Target, a bacterial purine nucleoside phosphorylase: MSRPLSPAARAPRHRGARALFTGRDGGVSTGDHASLNLARHVGDDEAAVERNRALLAVEMGAPLVFVDQVHSADVHVLPSSGEVPVLTADALVTDRRDVALAIMVADCLPVLLSDPEAGVVAVAHAGRQGLLGGVLQNTVQAMQGRGARPERLEVSIGPSICGACYEVPESMREETAAQLPAARATTSWGTPALDLRAGAVAVLDAAGVPREAIAAEAPCTLEDERFFSYRRSSRTGRFAGVLRRE

Starting binder, a nanobody numbered sequentially along its chain: EVQLQASGGGFVQPGGSLRLSCAASGYLSGYLTMGWFRQAPGKEREFVSAILLLRAGYTYYADSVKGRFTISRDNSKNTVYLQMNSLRAEDTATYYCAPSRGDDLSVDERFYLYWGQGTQVTVSS

The target site combines helix residues, including Arg128, Gln129, Ser171, Met172, Glu175, Tyr230 and Arg231, with loops carrying Asp68, Val70, His71, Tyr166 to Pro169, Ser234, Arg235 and Arg238. All structures and binding outcomes here are computed predictions, with no laboratory measurement behind them. Each trial changes the baseline, the best binder so far.

## Trial 1: CDR1 and CDR2

What does L32I/A56S do?

Result: It outperforms the starting binder in silico and becomes the baseline. Binder Leu32 rests against target Pro169, whereas Ile32 also reaches Val168 and Met172, suggesting a closer fit to this nonpolar patch. Binder Ser56 supplies a hydroxyl that hydrogen-bonds to target Glu167, and binder Asp103 gains a hydrogen bond to target Tyr166. Either change could account for the gain.

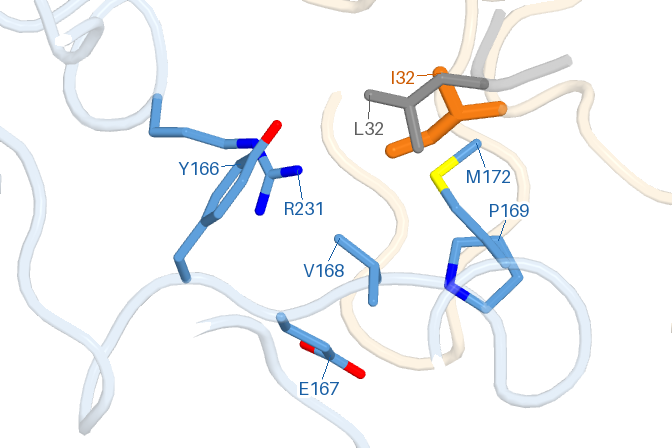
L32I near target Val168, Pro169 and Met172, with the old side chain gray, the new one orange and target residues blue. Here and below, any dashes link polar atoms that lie close in one sampled model; a bond that most other predictions lack is treated as absent in the text.

## Trial 2: Position 58

How does Y58L fare in CDR2?

Result: The change is computed to be favorable and is kept. Binder Tyr58 lies against target Arg231, and Leu58 holds that contact while adding Ser234. The smaller, branched side chain may settle more easily beside the arginine's hydrocarbon stem.

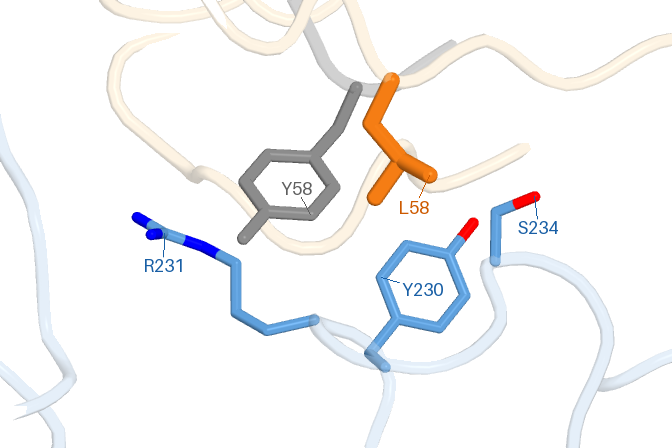
Y58L beside target Tyr230, Arg231 and Ser234.

## Trial 3: Positions 29, 32 and 54

What follows from S29I/I32W/L54R?

Result: The variant underperforms heavily in silico, and the baseline stays. No reliable binding arrangement emerges, so only the old contacts offer clues. Binder Ile29 cannot make serine's side-chain hydrogen bonds to target Ser171 and Glu175. Binder Trp32 may crowd target Pro169 and Met172, while Arg54 brings charge where leucine covers target Glu167, Val168 and Pro169.

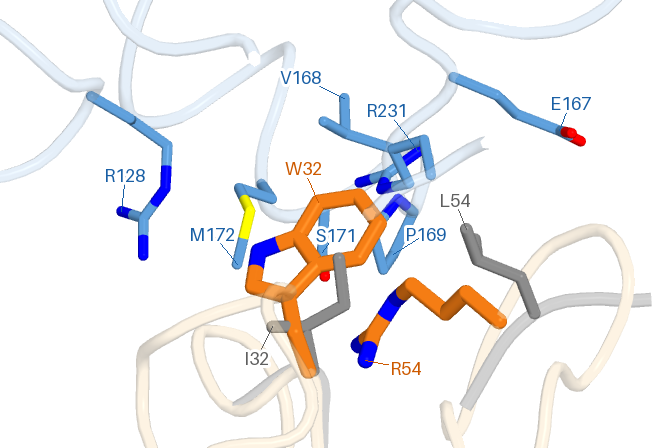
I32W/L54R overlaid on the baseline pose, near target Glu167, Val168, Pro169 and Met172.

## Trial 4: CDR1 and CDR3

What is the effect of G30I/G102V/F111L?

Result: This set outperforms the baseline in silico and replaces it. Both binder glycines only graze the target, but Ile30 now leans on target Glu175 and Val102 on target His71. Binder Leu111 keeps phenylalanine's contact with target Val70 and extends to His71. The added nonpolar packing plausibly outweighs the loss of binder Arg101's backbone hydrogen bond to target Arg128.

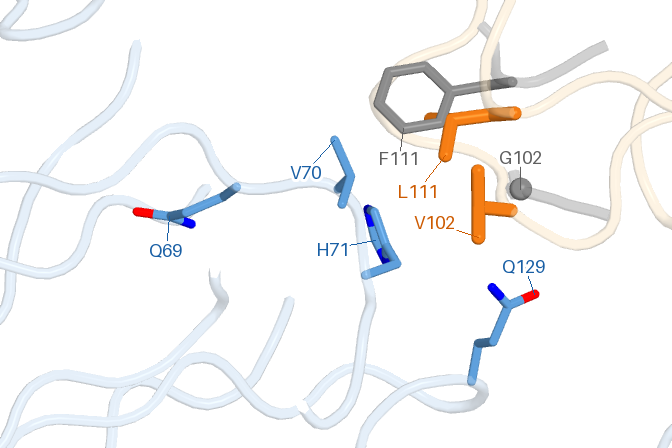
F111L/G102V around target Val70, His71 and Gln129.

## Trial 5: Positions 27 and 29

What happens with Y27T/S29G in CDR1?

Result: The variant performs about level in silico, so the baseline stands. Both binder positions give up hydrogen bonds to target Glu175, although Gly29 retains backbone bonds to target Ser171 and Met172. The bonds to Glu175 appear to contribute little, perhaps because water can satisfy these polar groups equally well.

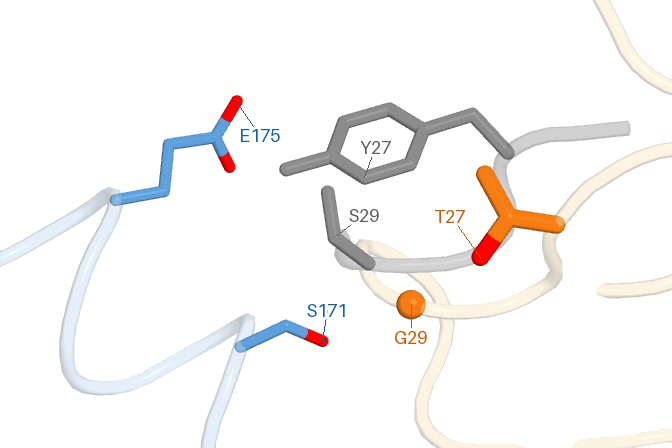
S29G/Y27T beside target Ser171 and Glu175.

## Trial 6: Along CDR3

How does L105S/S106G/L113D compare?

Result: The combination is computed to be favorable and is carried forward. In this comparison, none of these binder positions holds a steady target contact before or after. Elsewhere, binder Asp104 gains a salt bridge to target Arg238, and the backbones of binder Ile30 and Arg101 bond to target Arg128, while binder Ser29 loses its backbone bond to target Ser171. An adjustment of loop shape could explain this indirect benefit.

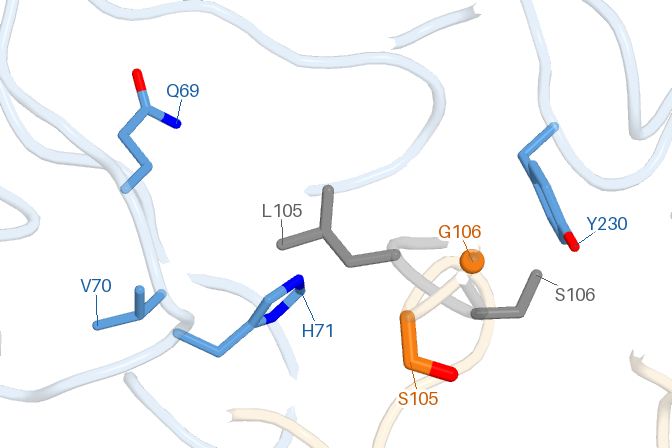
L105S/S106G near target Val70, His71 and Tyr230.

## Trial 7: Position 103

What does D103W do in CDR3?

Result: It is computed to be strongly unfavorable and is discarded. The model finds no dependable placement for the variant. Binder Asp103 sits against target Tyr166 and Tyr230, hydrogen-bonding to the former and forming a salt bridge with Arg231. Tryptophan removes the negative charge and adds considerable bulk, and either could disrupt this polar niche.

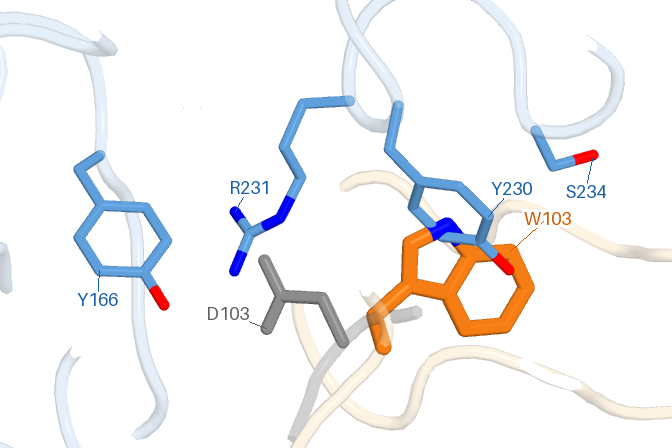
D103W superimposed on the baseline pose among target Tyr166, Tyr230 and Arg231.

## Trial 8: Positions 32, 59 and 108

Where does I32V/T59S/D108E land?

Result: It underperforms in silico, leaving the baseline in place. Binder Val32, one carbon smaller, keeps target Pro169 and Met172 but loses Val168. Binder Ser59 preserves the backbone bond to target Ser234, and position 108 merely shifts from brushing target Val70 to brushing His41. Reduced packing at 32 is a likely cause, though it is not tested separately.

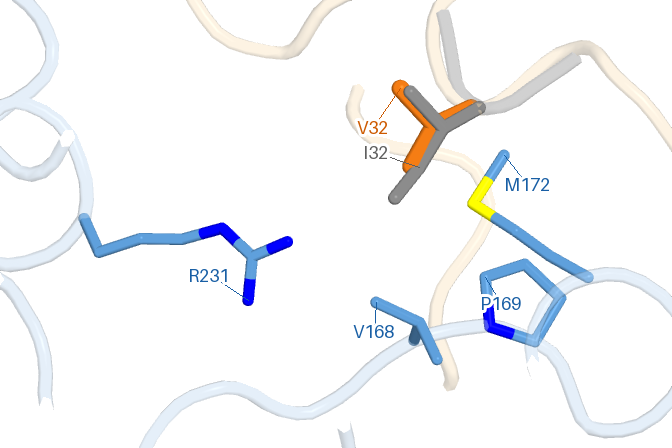
I32V beside target Val168, Pro169 and Met172.

## Trial 9: Positions 32 and 111

What comes of I32K/L111I?

Result: The pair underperforms by a wide margin in silico and is dropped. Its position on the target is uncertain. Binder Lys32 would put a charge against nonpolar target Val168, Pro169 and Met172, which is probably costly. Binder Ile111 branches closer to the backbone than leucine and might also fit target Val70 and His71 less well.

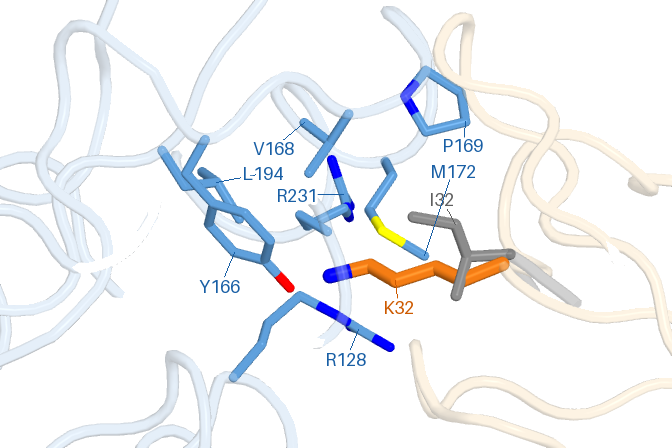
I32K placed on the baseline pose near target Val168, Pro169 and Met172.

## Trial 10: CDR2 and CDR3

How does L58N/R101G/V102L perform?

Result: Computed as highly unfavorable, it is not kept. Polar binder Asn58 scarcely meets target Arg231 and no longer packs against Ser234. Binder Gly101 retains the backbone bond to target Arg128 but has no side chain to lay against Gln129. Binder Leu102 keeps valine's partners, target His71 and Gln129, so lost packing at 58 and 101 seems the likelier explanation.

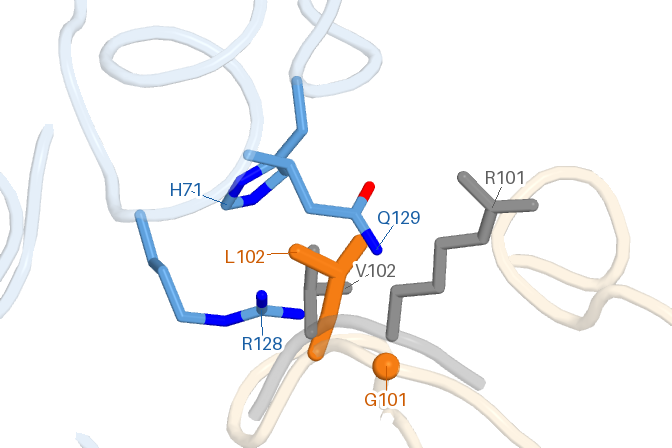
R101G/V102L near target His71, Arg128 and Gln129.

## Trial 11: Positions 29, 32 and 103

What does S29M/I32S/D103Q bring?

Result: This variant underperforms severely in silico, so the baseline remains. No trustworthy complex is predicted. Binder Ser32 offers little surface to the target's nonpolar patch, and neutral Gln103 cannot form a salt bridge with target Arg231. Binder Met29 also adds bulk beside target Ser171, and the three effects cannot be separated.

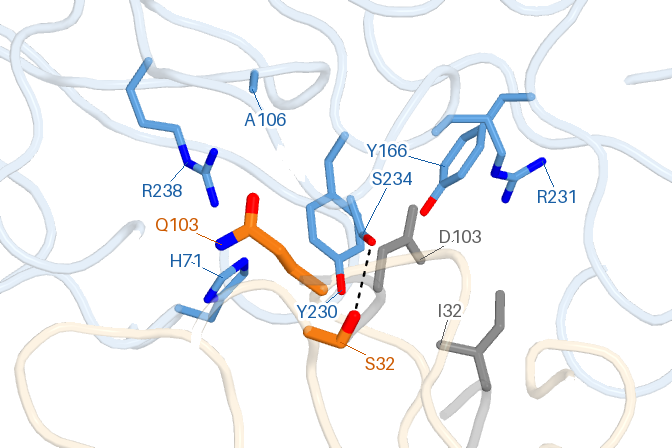
D103Q/I32S near target Tyr166, Tyr230 and Arg231.

## Trial 12: CDR1 and CDR3

What is the outcome of I32L/L111Q?

Result: The pair is computed to be unfavorable and is set aside. Returning binder position 32 to leucine loses target Val168. Binder Gln111 touches target Val70 and hydrogen-bonds to its backbone, but gives up His71. The new bond apparently does not make up for the reduced packing.

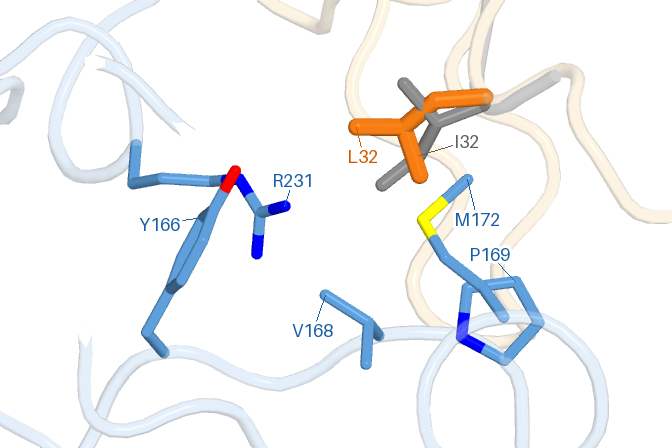
I32L against target Val168, Pro169 and Met172.

## Trial 13: Positions 54 and 110

How does L54F/R110K turn out?

Result: It underperforms in silico and is not adopted. Binder Phe54 keeps target Glu167, Val168 and Pro169 and adds Arg231. Binder Lys110 preserves the salt bridge to target Asp68 and also touches Val70. Binder Ser56 bonds to target Glu167, while binder Thr59 loses its backbone bond to target Ser234. With contacts mostly retained or added, they do not clearly explain the decline.

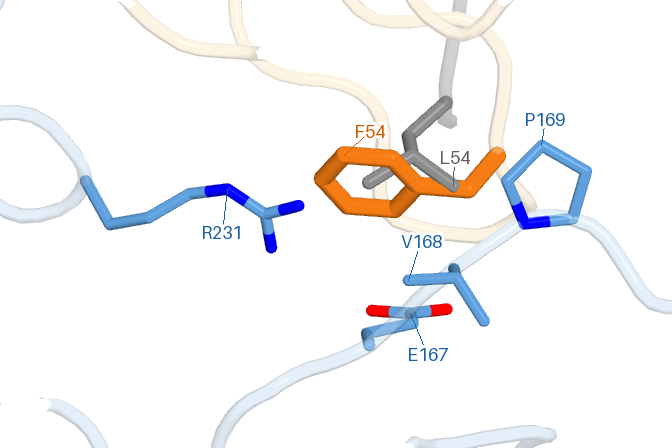
L54F beside target Glu167, Val168, Pro169 and Arg231.

## Trial 14: Position 27

What does Y27F do in CDR1?

Result: The change is computed to be roughly neutral, and the baseline is retained. Binder Phe27 still rests on target Glu175 but lacks tyrosine's hydroxyl and its hydrogen bond. As in trial 5, that bond appears dispensable.

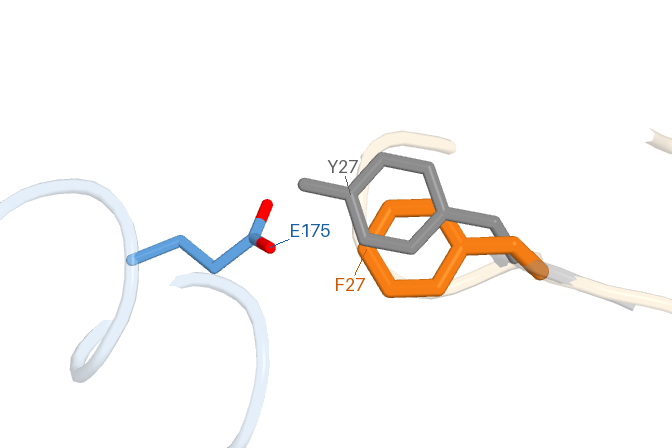
Y27F next to target Glu175.

## What the target wants

The best design comes from trial 6 and far outperforms the start in silico, with a confidently predicted interface. It carries G30I/L32I/A56S/Y58L/G102V/L105S/S106G/F111L/L113D.

Final binder: EVQLQASGGGFVQPGGSLRLSCAASGYLSIYITMGWFRQAPGKEREFVSAILLLRSGLTYYADSVKGRFTISRDNSKNTVYLQMNSLRAEDTATYYCAPSRVDDSGVDERLYDYWGQGTQVTVSS

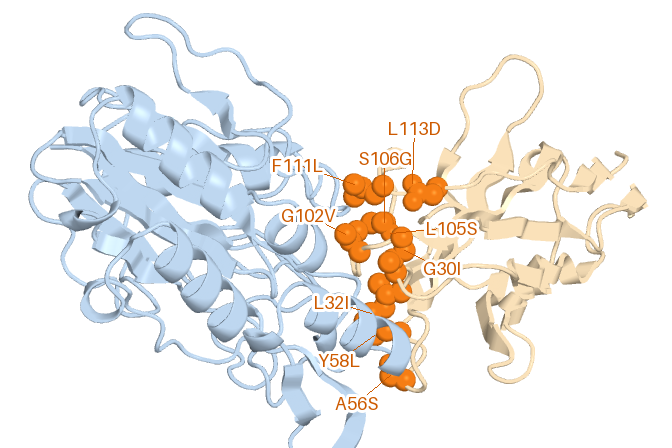
The final complex, with the target pale blue, the binder pale orange and side chains differing from the start as orange spheres.

The predictions favor medium-sized aliphatic side chains on the target's packing surfaces. Binder Ile32 and Leu54 cover the patch around target Val168 and Pro169, binder Leu58 lies along target Arg231 and Ser234, and binder Val102 and Leu111 meet target His71. Of these, only Leu58 is tested alone. Still, every variant replacing Ile32 underperforms in silico.

The modelled interface also pairs opposite charges: binder Asp103 with target Arg231, binder Asp104 with target Arg238, binder Asp63 with target Arg235, and binder Arg110 with target Asp68. A small acidic residue at 103 has the strongest support, while positions 63 and 104 are untested.

The predictions argue against bulk or lost charge at binder position 103 and, less directly, against polar or oversized residues at 32 and polar ones at 58 and 111. They leave more freedom at 27 and 29, where hydrogen bonds to target Glu175 seem optional.